# Fitting a helical minibinder to FliE

The binder covers a long, mostly hydrophobic surface formed by helices near the two ends of FliE, the bacterial flagellar hook-basal body complex protein. Charged and polar side chains border this surface, and the 76-residue binder lays three helices against it.

Target sequence: MNVDFSKILSKAVEQVNELQHEASKMQEDFAAGKIDNVHEVLIAAEKADISLRLTTEIRNKIVEAYKEIMRMQI

Starting binder: SSLDELLESFEEMIKNVPDPDLKKILKSLKDFVKDFISALKKFKKKAKEDDEDDEKEREQIKKDLRNAIKILDKVT

Computed backbone of the complex, before any changes:
């Protein structure tokens, strides 16, 4: 019952990847002239950037915690 | 700890972010971080007890951490 780490985390990673895809698509559409609202392109890019940077920070913290645990004799 | 500081950062961002989709993602990541902190506290408590059942639990936590890293490596 107390939530499988992999289930919660996999869902969040899926959502982060969707934001990355959305930002990439809007950048492509803007470059192709299919959309012309630069404000919306910048918002999508910012959302993708924030979510990616936070996810990377979590990964780094988990890696550091894992290394610390593996150095312990337990 | 640095994880507690990260959790505080998530709470601050969730309050200030207007976008509902980003807010939902941040809440999911925050929930994961809370569970991660709880697992580490359990690990440290079990390490002091030196029991065979505790050793199996410690190995499961190590396995869970490896799996979490593998999942996070899927971010594109």

Every effect described here rests on a computed assessment of a predicted interface, so neither structures nor outcomes are measured. Each mutant changes the running best, which is initially the starting binder. Residues belong to the binder unless assigned to the target.

## p.Arg66Thr/p.Lys74Met

Q: Arg66 lies against target Tyr66 and hydrogen-bonds to it, while Lys74's backbone bonds to target Asn17. How does predicted affinity respond to these changes?

A: It falls. Met74 keeps the backbone bond, but Thr66 only grazes the tyrosine. Threonine's poor fit in helices may contribute, though neither change is tested alone.

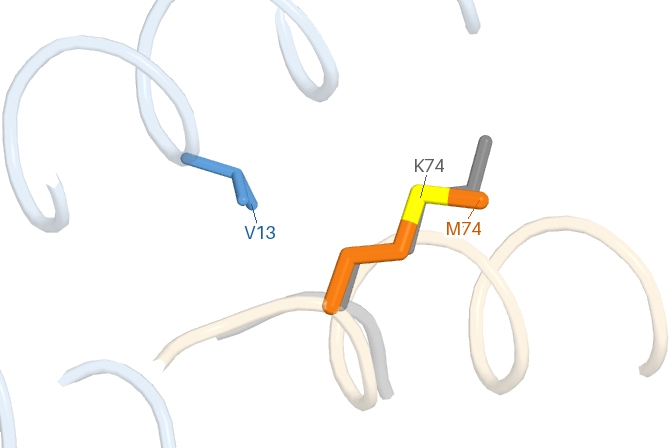
The p.Lys74Met site, with the old side chain gray, the new one orange and target Val13 blue. Dashes in these pictures mark polar contacts in a single prediction; some don't hold up in repeat predictions, and the text doesn't count them.

## p.Phe36Leu/p.Ala47Asn/p.Arg58His

Q: Phe36 rests on target Ile62 and Ala65; Ala47 and Arg58 meet target Ile74. How is predicted binding affected?

A: Hardly at all, and the starting binder stays. Leu36 just brushes target Ile62, and the other two lose steady contact, suggesting these interactions are dispensable.

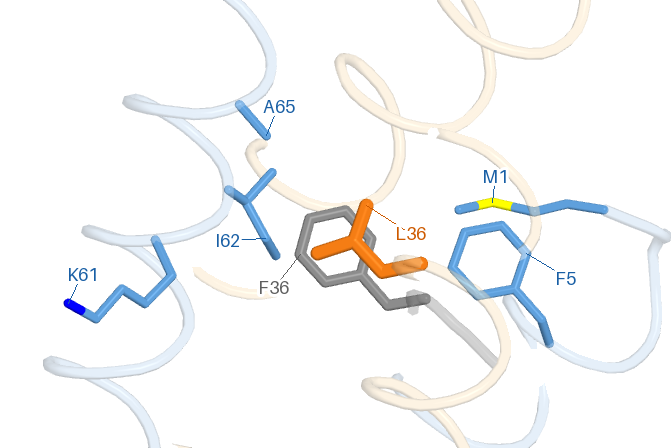
p.Phe36Leu near target Lys61, Ile62 and Ala65.

## p.Leu22Asp/p.Lys62Ile/p.Asp73Asn

Q: Leu22 touches target Lys47 and Ile50, Lys62 touches target Ile69 and Met70, and Asp73 forms a salt bridge with target Arg59. Up, down or flat: predicted binding afterward?

A: Down. Ile62 adds target Tyr66, Asn73 loses the salt bridge, and Asp22 pairs with target Lys47 but leaves target Ile50. A charge pair may poorly replace leucine's packing.

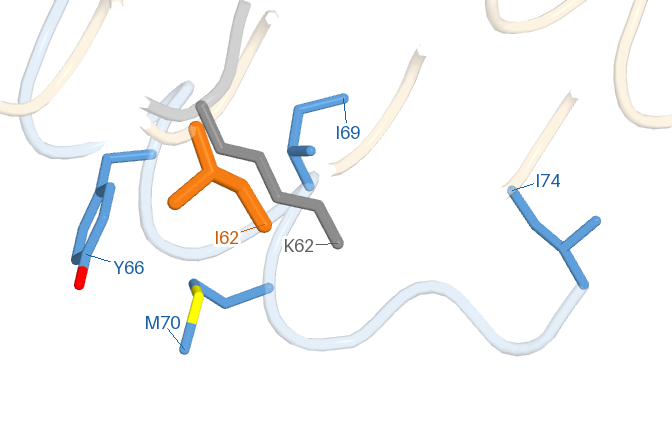
p.Lys62Ile beside target Tyr66, Ile69 and Met70.

## p.Phe10Leu/p.Leu22Asp/p.Val75Ile

Q: Phe10 covers target Leu54 and Ile58, Leu22 meets target Lys47 and Ile50, and Val75 meets target Val13 and Thr55. Does modelled binding go up, go down or stay flat?

A: Far down. Ile75 keeps its partners, but Leu10 loses target Ile58, and Asp22 again trades target Ile50 for a salt bridge. Reduced hydrophobic coverage is the likely cost.

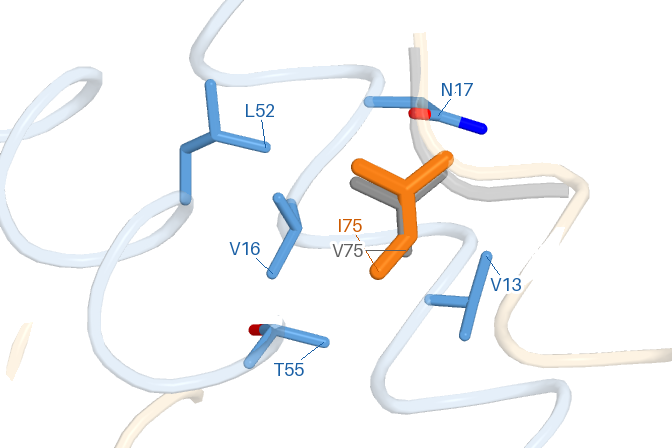
p.Val75Ile near target Val13 and Thr55.

## p.Phe10Trp/p.Leu22His/p.Phe32Pro

Q: Phe10 contacts target Leu54 and Ile58, and Leu22 contacts target Lys47 and Ile50. In helix 2, Phe32 nestles among target Phe5, Leu9, Ile58 and Ile62. What happens to predicted affinity?

A: It falls sharply, and the binder cannot be placed reliably. Proline is a plausible culprit, since it removes a central aromatic ring and interrupts helical hydrogen bonding.

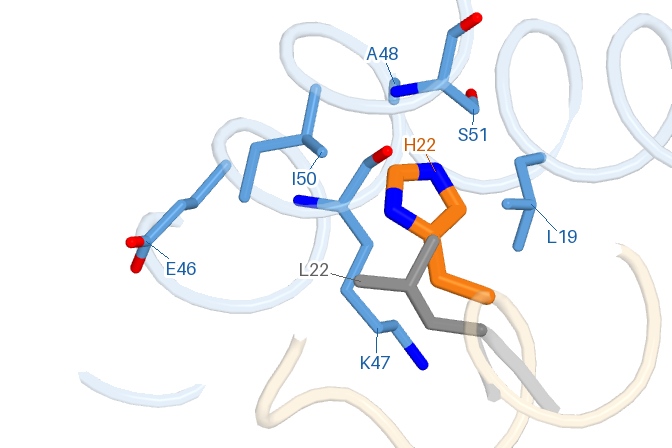
p.Leu22His, overlaid on the earlier pose, near target Lys47 and Ile50.

## p.Met13Leu/p.Ile69Asp/p.Lys74Tyr

Q: Met13 touches target Leu54, Ile69 sits on target Ile62 and Val63, and Lys74's backbone bonds to target Asn17. How is computed binding affected?

A: Very negatively, with no trustworthy arrangement of the complex. Asp69 would press a charge against hydrophobic side chains, which probably contributes.

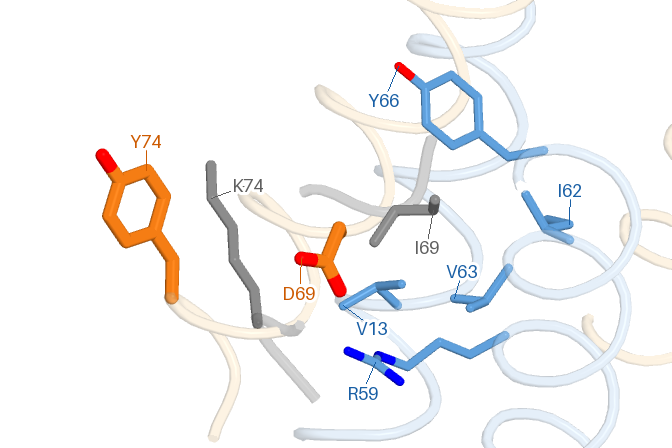
p.Ile69Asp/p.Lys74Tyr, overlaid on the earlier pose, with target Val13, Ile62 and Val63.

## p.Leu29Lys/p.Arg66Leu

Q: Leu29 lies between target Ala12 and Ile58, and Arg66 bonds to target Tyr66. Up, down or flat for predicted binding?

A: Steeply down. The binder shifts, Lys29 hydrogen-bonds to target Gln15, and Leu66 still leans on the tyrosine. Phe10 and Met13 lose packing, perhaps because lysine's charge cannot settle in the hydrophobic site.

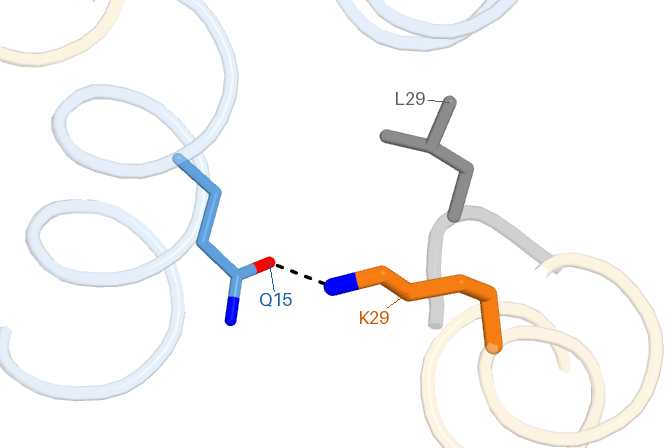
p.Leu29Lys and target Gln15, with the old binder overlaid on the new pose.

## p.Ser28Leu/p.Lys62Ile

Q: Ser28 only skims target Ile8, Ala12 and Gln15, while Lys62 rests on target Ile69 and Met70. Is expected binding up, down or flat?

A: Up, and this becomes the running best. Leu28 settles against target Lys11 and Ala12, and Ile62 against target Tyr66 and Ile69. Added nonpolar packing probably helps, though the credit cannot be divided.

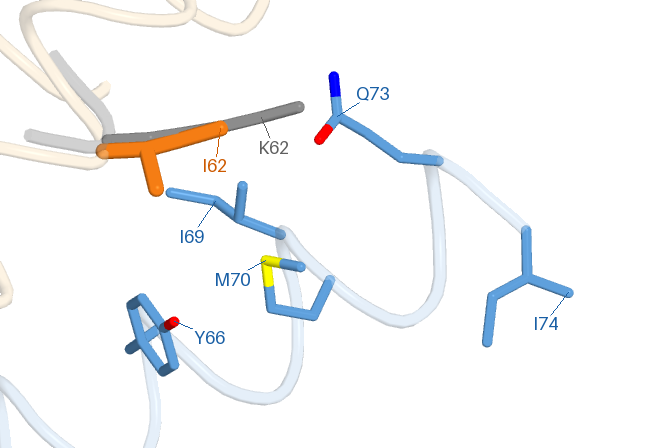
p.Lys62Ile with target Tyr66, Ile69 and Met70.

## p.Lys23Thr/p.Thr76Gln

Q: Lys23 has no lasting partner, while Thr76 bonds to target Asn17 through backbone and side chain. How does predicted affinity change?

A: It holds steady, and neither change is kept. Thr23 stays uninvolved. Gln76 retains the packing and backbone bond, so the side-chain bond seems unnecessary.

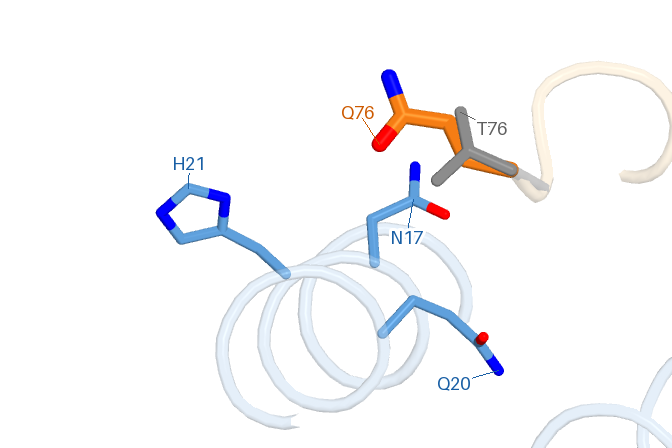
p.Thr76Gln near target Asn17, Gln20 and His21.

## p.Ile25Ala/p.Asp35Gln/p.Lys45Glu

Q: Along helix 2, Ile25 touches target Gln15, Val16 and Leu19, Asp35 touches target Phe5, and Lys45 has no steady contact. How is predicted binding affected?

A: Positively, and these changes join the running best. Ala25 keeps only target Gln15, Gln35 adds target Ile8, and Glu45 remains free. Hydrogen bonds appear from Asp21's backbone to target Gln15 and from Asn67 to target Ser6. Together, the changes may seat the target's first helix better.

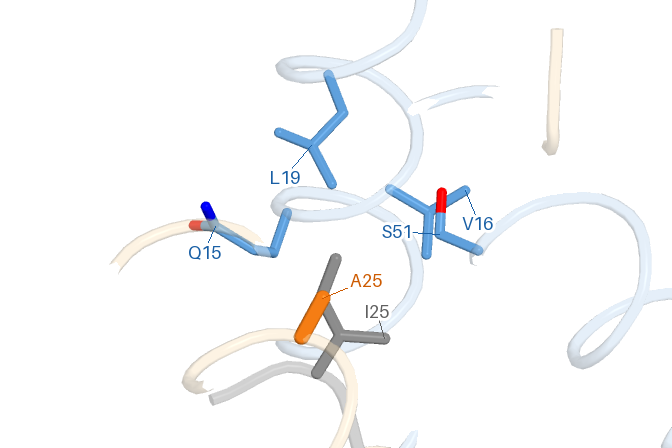
p.Ile25Ala beside target Gln15, Val16 and Leu19.

## p.Arg66Ala/p.Asp73Ser/p.Thr76Gln

Q: Arg66, Asp73 and Thr76 make polar links to target Tyr66, Arg59 and Asn17, respectively. Up, down or flat: modelled binding after replacing them?

A: Flat, so the running best stands. Ala66 touches the tyrosine, Ser73 loses the salt bridge, and Gln76 keeps the backbone bond. The lost links may be worth little because water competes for them.

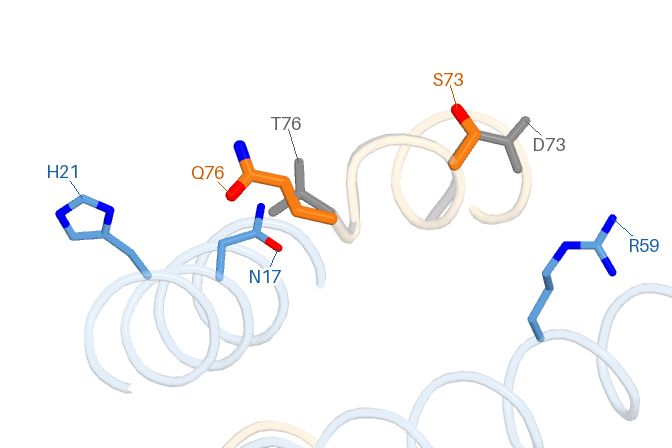
p.Asp73Ser/p.Thr76Gln with target Asn17, His21 and Arg59.

## p.Phe43Arg/p.Leu65Val/p.Leu72Ile

Q: Phe43 covers target Ile69 and Met72, Leu65 meets target Phe5 and Ile62, and Leu72 meets target Leu9 and Arg59. Which way, if any, does predicted binding move?

A: Far down. Arg43 loses steady contact, Val65 swaps target Phe5 for target Tyr66, and Ile72 adds target Thr55. Phe36 and Leu40 also leave target Ala65. Losing the ring may loosen this end, although valine and isoleucine could also unsettle helix 3.

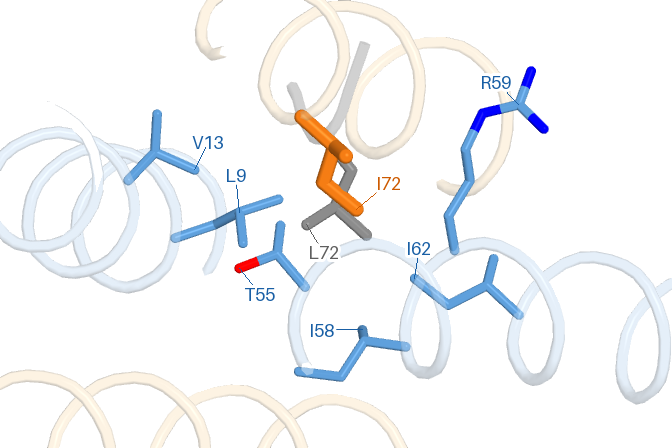
p.Leu72Ile among target Leu9, Thr55 and Arg59.

## p.Asp64Asn/p.Asp73Ser/p.Thr76Gln

Q: Asp64 touches target Asn2 and Phe5, Asp73 pairs with target Arg59, and Thr76 bonds to target Asn17. What becomes of predicted affinity?

A: It stays about level, and nothing carries forward. Asn64 bonds to the backbone of target Val3, Ser73 disengages, and Gln76 keeps only its backbone bond. The salt bridge again looks optional.

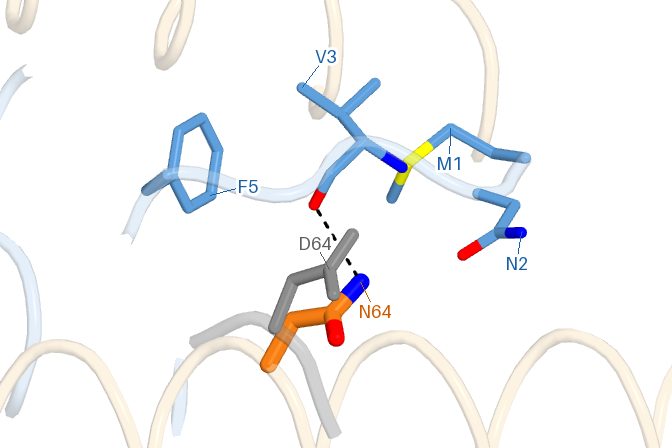
p.Asp64Asn near target Asn2, Val3 and Phe5.

## p.Ser9Glu/p.Lys24Glu

Q: Ser9 lacks a steady partner, and Lys24 leans on target Gln15. How is computed binding affected?

A: It isn't, really, so the running best remains. Glu24 largely withdraws. Glu9 touches target Leu54 and pairs with target Arg53, but repulsion from nearby target Glu57 may cancel the gain.

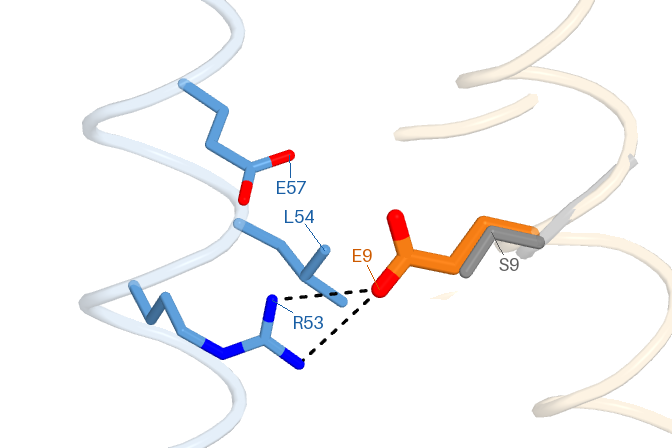
p.Ser9Glu beside target Arg53, Leu54 and Glu57.

## p.Asp31Pro/p.Ile71Leu/p.Lys74Ser

Q: Asp31 grazes target Ile8, Ile71 rests on target Ser6 and Leu9, and Lys74's backbone bonds to target Asn17. Up, down or flat for expected binding?

A: Sharply down. Pro31 remains marginal, Leu71 trades target Leu9 for target Phe5, and Ser74 loses the bond. Contacts along helix 1 also rearrange, possibly because proline distorts neighboring helix 2.

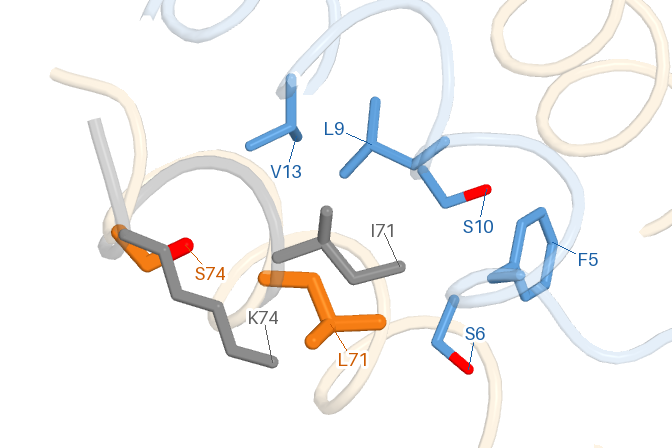
p.Ile71Leu/p.Lys74Ser with target Phe5, Ser6, Leu9 and Val13.

## p.Leu29His/p.Phe32Thr/p.Asp64Ile

Q: Leu29 meets target Ala12 and Ile58, Phe32 spans target Phe5, Leu9, Ile58 and Ile62, and Asp64 touches target Asn2 and Phe5. Is predicted binding up, down or flat?

A: Down by a wide margin. Ile64 keeps the same partners. His29 contacts target Leu54 and Ile58 and bonds to target Thr55, while Thr32 retains only target Phe5 and Leu9. Polar side chains probably fill this oily center poorly.

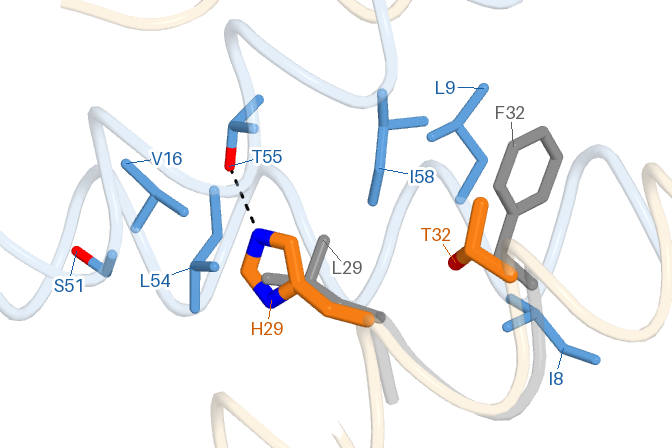
p.Leu29His/p.Phe32Thr among target Leu9, Leu54, Thr55 and Ile58.

## p.Asp31Glu/p.Gln60Leu/p.Val75Ala

Q: Asp31 skims target Ile8, Gln60 skims target Asn2, and Val75 sits on target Val13. How does predicted affinity respond?

A: It holds steady, and the changes are dropped. Glu31 reaches target Ile8, Leu60 brushes target Met1, and Ala75 still meets target Val13. These sites appear tolerant.

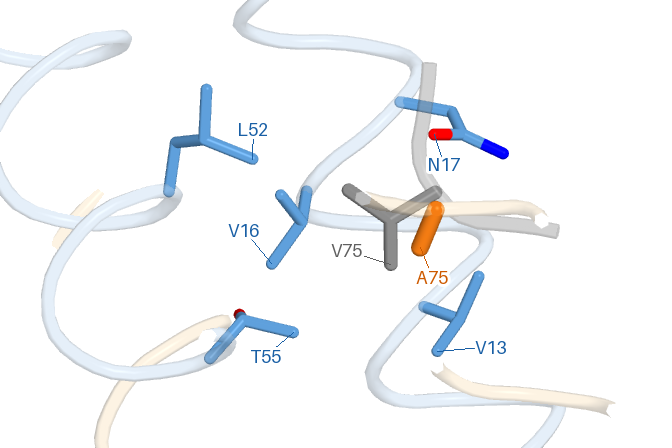
p.Val75Ala near target Val13, Val16 and Thr55.

## p.Phe43Tyr/p.Ile69Val

Q: Phe43 lies on target Ile69 and Met72, and the binder's own Ile69 on target Ile62 and Val63. How is modelled binding affected?

A: Very little, leaving the running best in place. Tyr43 keeps both partners, and Val69 keeps target Ile62. Preserving the ring and the hydrophobic character probably suffices.

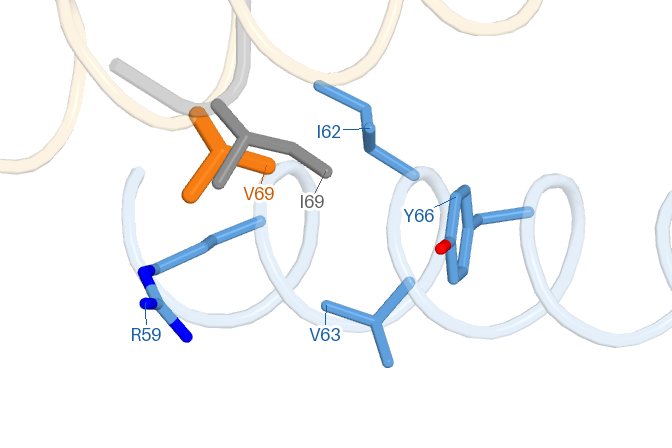
p.Ile69Val beside target Ile62 and Val63.

## The resulting design

The best design overall carries p.Ile25Ala/p.Ser28Leu/p.Asp35Gln/p.Lys45Glu/p.Lys62Ile. Its interface is confidently modelled, and it is predicted to bind better than the starting binder.

Final sequence: SSLDELLESFEEMIKNVPDPDLKKALKLLKDFVKQFISALKKFKEKAKEDDEDDEKEREQIIKDLRNAIKILDKVT

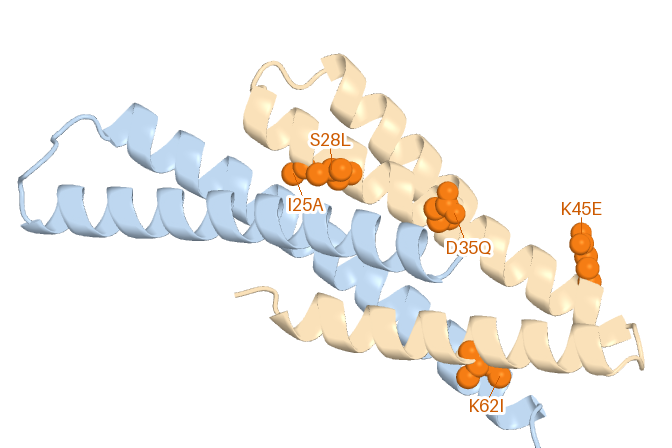
The final complex, with the target pale blue, the binder pale orange and changed side chains as orange spheres.

## What FliE wants from a binder

The predictions favor a continuous hydrophobic face, though each position's role is inferred from grouped changes. At the center, Leu29 and aromatic Phe32 bridge the target's helices. Around them, the favored side chains are phenylalanine at 10, leucine at 22, an aromatic ring at 43, and isoleucine or valine at 69, with Leu65, Ile71 and Leu72 retained. Predicted gains come from nonpolar Leu28 with Ile62, and from small Ala25 with neutral Gln35 and Glu45.

Side-chain polar bonds at 66, 73 and 76 appear optional. The predictions disfavor proline within helix 2, charged or polar replacements at 22, 29, 32 and 69, and arginine at 43. Every mutant replacing Lys74 also fares worse, although other changes may be responsible.